# Shaping a nanobody against an anti-sigma regulatory kinase

Our target is an anti-sigma regulatory factor, a serine/threonine protein kinase from Promicromonosporaceae: MIVRRELDAAPSAVDEVLELVDGLTAGLGETVAFDLRLACEEIFVNIVSYAYPGGTGRASLTWEHDPVARRVTVTFEDSGIPFNPLDQPAPDLGVPIAEREIGGLGIVMARQRVDEMRYERAHGRNVLTLVKECRA

Our starting binder is a 119-residue nanobody: QVQLVESGGGLVQAGGSLRLSCAASGSIGSINIMGWYRQAPGKQRELVAAITSYGSTFYADSVKGRFTISRDNAKNTVYLQMNSLKPGDTAVYYCNLLQPVRGGYYSYWGQGTQVTVSS

Backbone model:
């Protein structure tokens, strides 16, 4: 099953992404649904916050569920400035966050709850992919 | 400027429950993450649970199934329901709010509330 959506890279579209994810994770189990919801939210919030400084833009979401492999693959794309949230210094979760932090705790939490995250910059687009294994 | 006030800590016997609250006031944006960290004597502060302004949650593995985080966005208040408490949960619990700003995120901390779990 493949689902594609085009979205404004705006705060008003965050609920749209999360409603889509909630619908697509129905029946995959509560843990998988929560983990994918967190990861998709944090990726999309990064696009909203950082991809189009001083302006607006578009993003796309591609959802692939392979029930034989028991795997979900989600791909986010935008045409904003090059920005890899996976290359940012991760905060030490055992040390207090005292001031400003680039890359943010949200992406760190998302990476801990999915099986793979990868980034590439291709053809003027940021492409961020996550993979979550879905055990029955 | 954001101020965080924790409440609800105390002394409880193992197997018991506590509910922590943290109220945030000040300049709070619509996109943020609120959460709870804890620090035991001689240990580093660790993330316990977090909840985004859109309701997505994260739990440390050590508390999954025992602790529940929730929030009331209208009051900018986060709650941590702690069940089946163990002596190893003894720590100062700190509320945190993280919100995006230009160039990164800005983090705010409460003063902490003591949780002591006795045998």
């Amino acid at each position: 099953m493949i689902v594609r959506r085009e979205l404004d890279a705006a705060p008003s579209a965050v609920d749209e992404v999360l409603e889509l994810v909630d619908g697509l994770t129905a029946g995959l189990g509560e843990t998988v649904a929560f983990d994918l919801r967190l990861a998709c939210e944090e990726i999309f919030v990064n696009i909203v916050s950082y991809a189009y400084p001083g302006g607006t833009g578009r993003a796309s979401l591609t959802w692939e569920h392979d029930p034989v492999a028991r795997r979900v693959t989600v791909t986010f794309e935008d045409s904003g400035i090059p920005f890899n949230p996976l290359d940012q210094p991760a905060p030490d979760l055992g040390v207090p966050i005292a001031e400003r932090e680039i890359g943010g705790l949200g992406i760190v939490m998302a990476r801990q709850r999915v099986d793979e995250m990868r980034y590439e910059r291709a053809h003027g687009r940021n492409v961020l992919t996550l993979v979550k294994e879905c055990r029955a | 400027q954001v101020q965080l006030v924790e409440s609800g800590g105390g002394l409880v016997q193992a197997g018991g429950s506590l509910r922590l609250s943290c109220a945030a006031s000040g300049s709070i944006g619509s996109i943020n993450i609120m959460g709870w960290y804890r620090q035991a004597p001689g240990k580093q502060r660790e993330l316990v649970a977090a909840i985004t302004s859109y309701g997505s949650t994260f739990y440390a593995d050590s508390v999954k199934g025992r602790f529940t985080i929730s929030r009331d966005n209208a009051k900018n208040t986060v709650y941590l329901q702690m069940n089946s408490l163990k002596p190893g949960d003894t720590a100062v619990y700190y509320c945190n709010l993280l919100q995006p700003v230009r160039g990164g995120y800005y983090s705010y901390w409460g003063q902490g509330t003591q949780v002591t779990v006795s045998s």

Residues are numbered sequentially along each chain, not by an antibody scheme. All structures and binding effects here come from computation rather than experiment.

The site is mostly helical. The nanobody's CDR1 meets target P11, V45 and M109, while CDR2 reaches from target V14 and L18 across E41 to R113. CDR3 lies against target Y50 and the stretch from E99 to L105. Each round makes one swap in the nanobody and compares it with the best design so far, the reference.

## Round 1: Y105T

We begin in CDR3 with Y105T, and predicted affinity hardly moves. Tyrosine rests against target Y50, G103 and G104. Threonine trades that packing for hydrogen bonds to target Y50 and the E101 backbone, keeping the existing backbone bond to E101. The trade seems even, and we keep tyrosine.

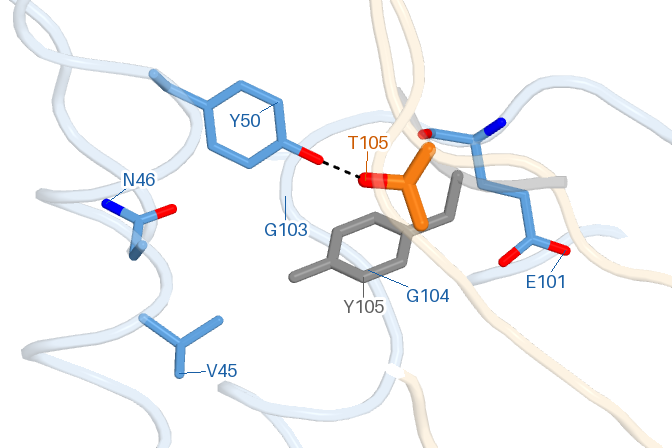
Y105T near target Y50, E101 and G104, with the old side chain gray, the new one orange and target residues blue. Dashes in these pictures mark polar contacts in a single prediction; a bond that most other predictions lack is treated as absent in the text.

## Round 2: P100Y

With P100Y, also in CDR3, predicted affinity falls sharply. Proline only grazes target S49 and Y50, and the variant cannot be placed reliably on the target. Perhaps the bulky ring fits poorly here. Proline stays.

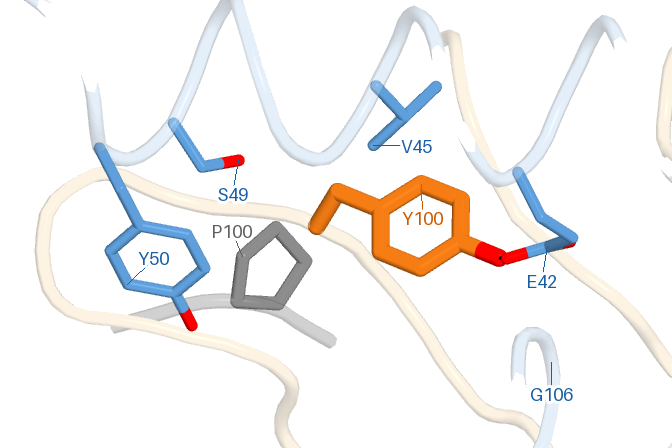
P100Y beside target E42, V45, S49 and Y50.

## Round 3: Y54F

In CDR2, Y54F is predicted to improve binding and becomes the reference. Both rings lie against target V14, D15, L18 and E41, and the backbone still hydrogen-bonds to target R37. The contacts therefore don't explain the gain, though this partly hydrophobic patch may prefer a ring with no hydroxyl to pull out of water.

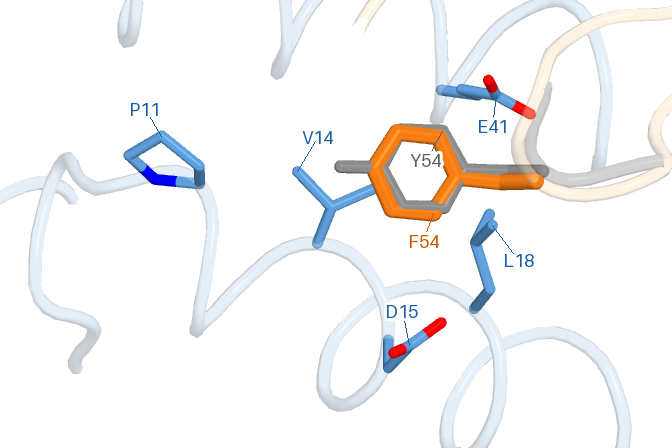
Y54F among target V14, D15, L18 and E41.

## Round 4: Y106E

Carrying F54 forward, we try Y106E in CDR3, which scores far below the reference. Tyrosine leans on target E99 and R100; with glutamate, no dependable binding arrangement emerges. Lost packing or repulsion from E99 might matter in this version of the nanobody.

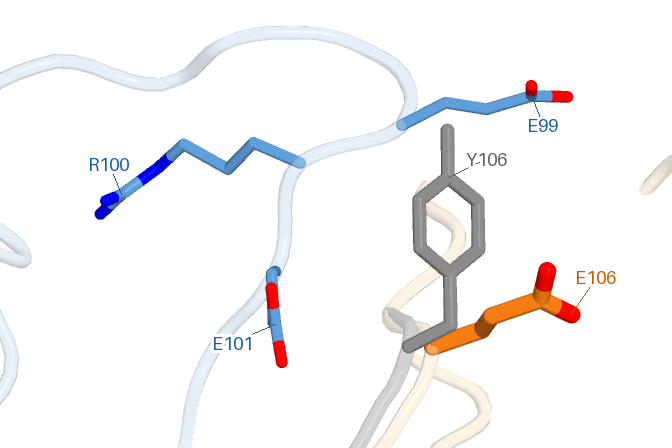
Y106E, overlaid on the earlier design's pose, near target E99, R100 and E101.

## Round 5: P100Y

P100Y returns, now alongside F54, and predicted affinity decreases steeply. Replacing proline's light touch on target S49 and Y50 again leaves the complex uncertain. The change in CDR2 evidently does nothing to accommodate tyrosine here.

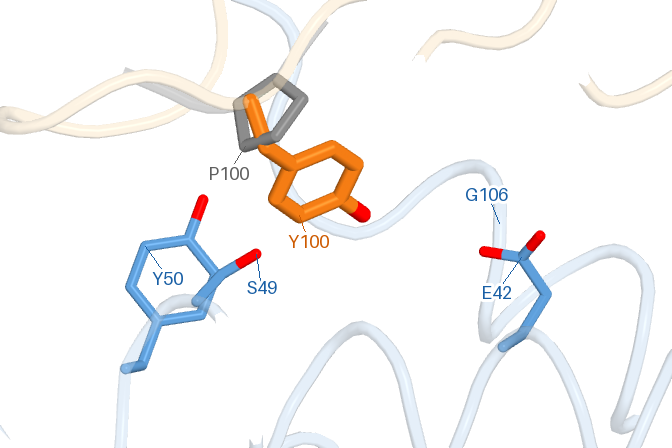
P100Y, superimposed on the earlier design's pose, with target E42, S49 and Y50.

## Round 6: V101S

The neighboring swap, V101S, is expected to reduce affinity. Both side chains merely brush target Y50, but binder Y106 loses its packing against target E99. Valine may help shape CDR3, and we retain it.

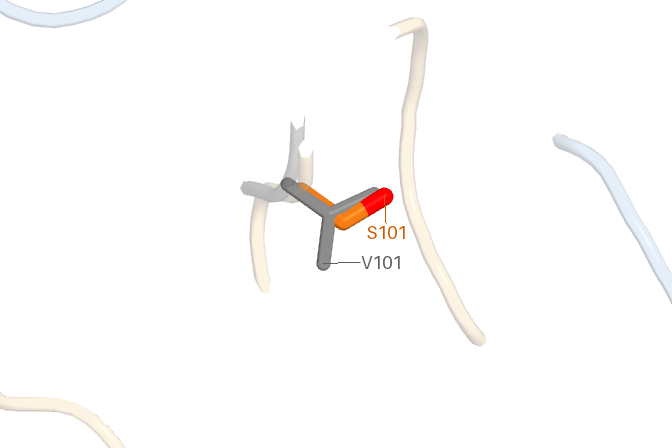
V101S, with no target residue close enough to draw.

## Round 7: Y106H

Next comes Y106H, and predicted affinity falls a long way. Tyrosine's contacts with target E99 and R100 give way to a complex too uncertain to interpret. A smaller, more polar ring apparently cannot stand in for it in this reference.

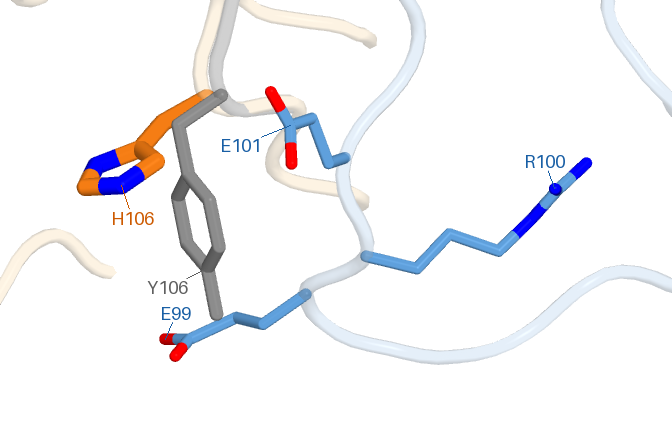
Y106H, laid onto the earlier design's pose, beside target E99, R100 and E101.

## Round 8: F58I

Back in CDR2, F58I is predicted to impair binding severely. Phenylalanine bridges target L38 on one helix and M109, Q112 and R113 on another. The variant finds no convincing placement, perhaps because a short, branched side chain cannot cover the same surface.

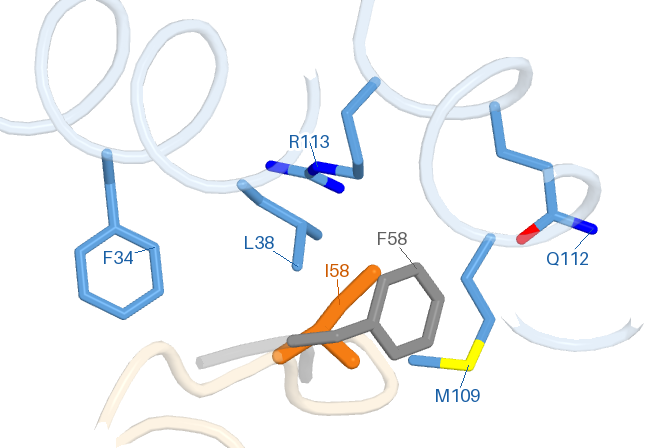
F58I amid target L38, M109, Q112 and R113.

## Round 9: L98N

At the base of CDR3 we make L98N, and predicted affinity rises substantially. Asparagine contacts target L105 as leucine does, and binder I33 now packs against L105 too. The polar replacement may let neighboring residues settle more closely, although that hardly explains so large a gain. Our reference now carries Y54F and L98N.

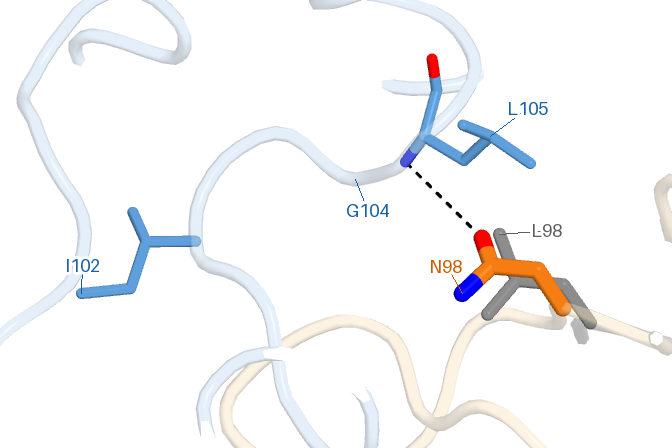
L98N next to target I102, G104 and L105.

## Round 10: Y105T

On this reference, Y105T leaves predicted affinity essentially unchanged. Of tyrosine's packing partners, target Y50, G103 and G104, threonine keeps only G104, while binder Y106 picks up target A98. The ring again looks dispensable, but the swap is not carried forward.

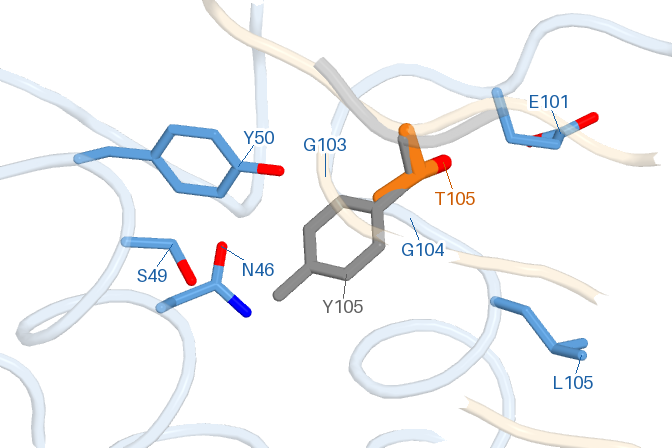
Y105T with target Y50, E101, G103 and G104.

## Round 11: F58Y

F58Y scores about level with the reference. Tyrosine preserves the packing against target L38, M109, Q112 and R113 and adds a hydrogen bond to Q112. That bond may only repay the cost of taking the hydroxyl out of water. We keep phenylalanine.

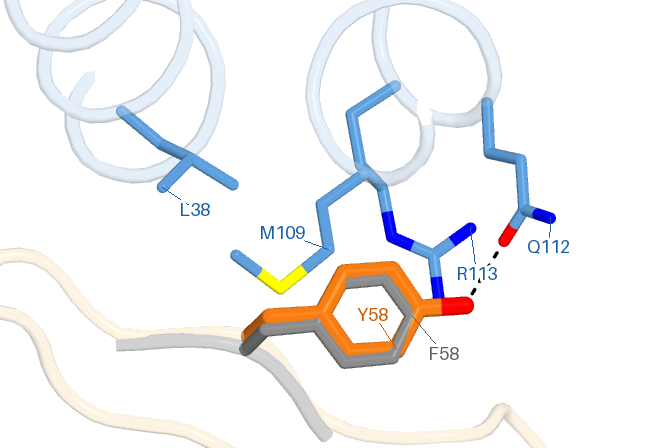
F58Y against target L38, M109, Q112 and R113.

## Round 12: F58R

At the same position, F58R is expected to reduce affinity greatly. The ring's broad packing is replaced by an unreliable fit. Arginine is flexible and positively charged, probably a poor match for the target's hydrophobic L38 and M109 and its positive R113.

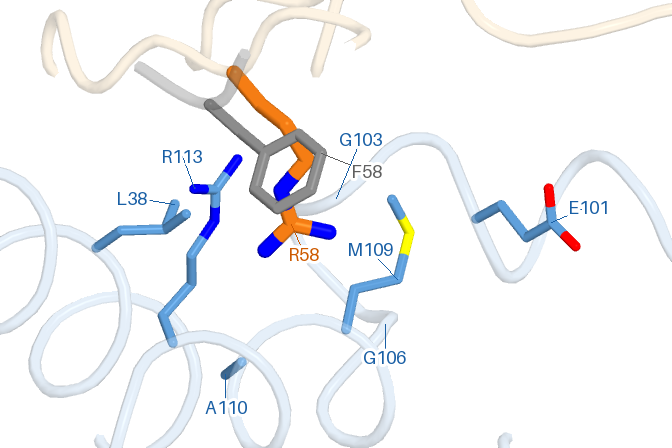
F58R near target L38, M109 and R113.

## Round 13: Y106E

We revisit Y106E with N98 present, and predicted affinity holds steady. In this reference, tyrosine only skims target E99 and R100. Glutamate makes no lasting contact, and binder F54 loses its packing against target D15. The contrast with round 4 suggests that L98N makes the interface less dependent on Y106. The reference stands.

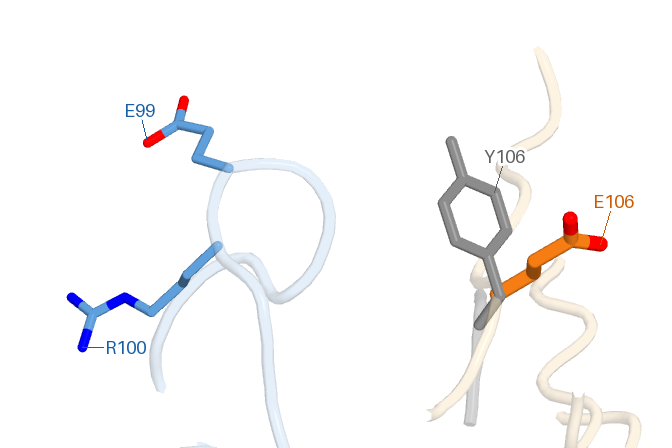
Y106E beside target E99 and R100.

## Round 14: P100K

With P100K, the design scores much like the reference. Where proline scarcely reaches target S49 and Y50, lysine forms a salt bridge with target E42, hydrogen-bonds to N46 and lies along V45 and Y50. However, binder I31 loses target P11, and binder F54 loses target D15. Gains and losses may cancel, and proline remains.

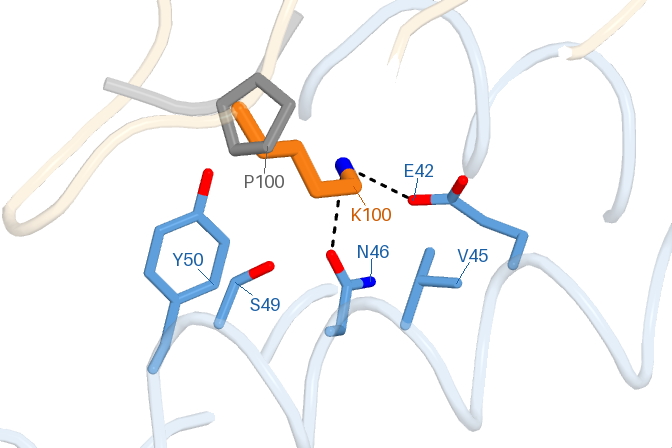
P100K among target E42, V45, N46 and Y50.

## Round 15: G104I

Swapping G104I into CDR3 makes predicted affinity decrease. Glycine's backbone hydrogen-bonds to target Y50, whereas isoleucine makes only glancing contact, and binder G103 takes over the bond. This suggests that the loop rearranges, at some cost, to hold a branched side chain. We keep glycine.

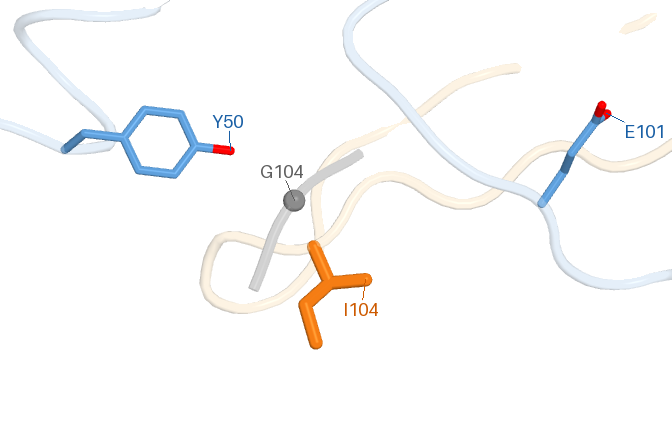
G104I near target Y50 and E101.

## Round 16: I31S

In CDR1, I31S scores below the reference. Isoleucine covers target P11 and V45, but serine reaches only V45. Elsewhere, binder R45 gains packing with target P96, binder F58 meets target L93, and binder Y106 hydrogen-bonds to target E99. These additions apparently cannot make up for the lost hydrophobic contact.

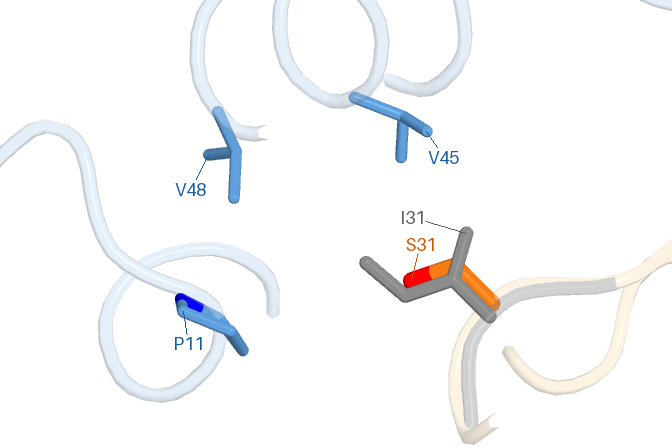
I31S beside target P11, V45 and V48.

## Round 17: I31K

I31K is predicted to impair binding heavily. Isoleucine sits against target P11 and V45, while the lysine variant has no trustworthy position on the target. Taken with serine, this suggests a patch that prefers a nonpolar partner and tolerates a positive charge poorly.

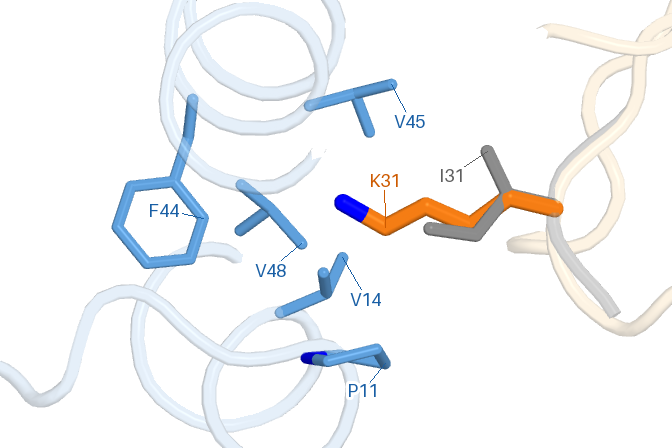
I31K, overlaid on the earlier design's pose, near target P11, V14, F44 and V45.

## The design with Y54F and L98N

The best design carries Y54F and L98N. It scores far above the start, and its interface is predicted with confidence.

Its sequence is: QVQLVESGGGLVQAGGSLRLSCAASGSIGSINIMGWYRQAPGKQRELVAAITSFGSTFYADSVKGRFTISRDNAKNTVYLQMNSLKPGDTAVYYCNLNQPVRGGYYSYWGQGTQVTVSS

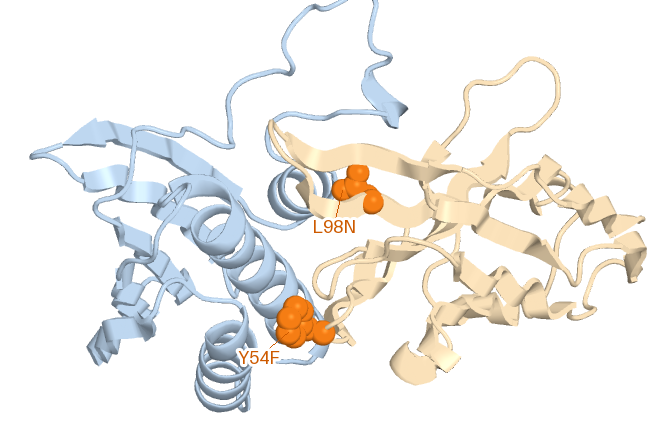
The whole final complex, with the target pale blue, the binder pale orange and the side chains changed by Y54F and L98N as orange spheres.

## What this target wants

The predictions favor hydrophobic and aromatic cover on the target's helices. That means isoleucine at binder position 31, phenylalanine over tyrosine at 54, and either of those rings at 58. Around them, binder T52 and S56 hydrogen-bond to target E41, binder D61 pairs with target R113, and binder I33, L47 and A50 meet target M109, although no swap tests these positions.

In CDR3, the predictions favor asparagine at 98, beside target L105, with valine at 101 and glycine at 104. Position 100 accepts proline or lysine, and 105 accepts tyrosine or threonine. Tyrosine is the safer choice at 106, where glutamate is tolerated only with N98 and histidine fares badly in its one test, without N98.

The predictions argue against serine or lysine at 31, isoleucine or arginine at 58, tyrosine at 100, serine at 101 and isoleucine at 104. They favor preserving the packing on the helices, since extra hydrogen bonds or a new salt bridge are not enough here to raise predicted affinity.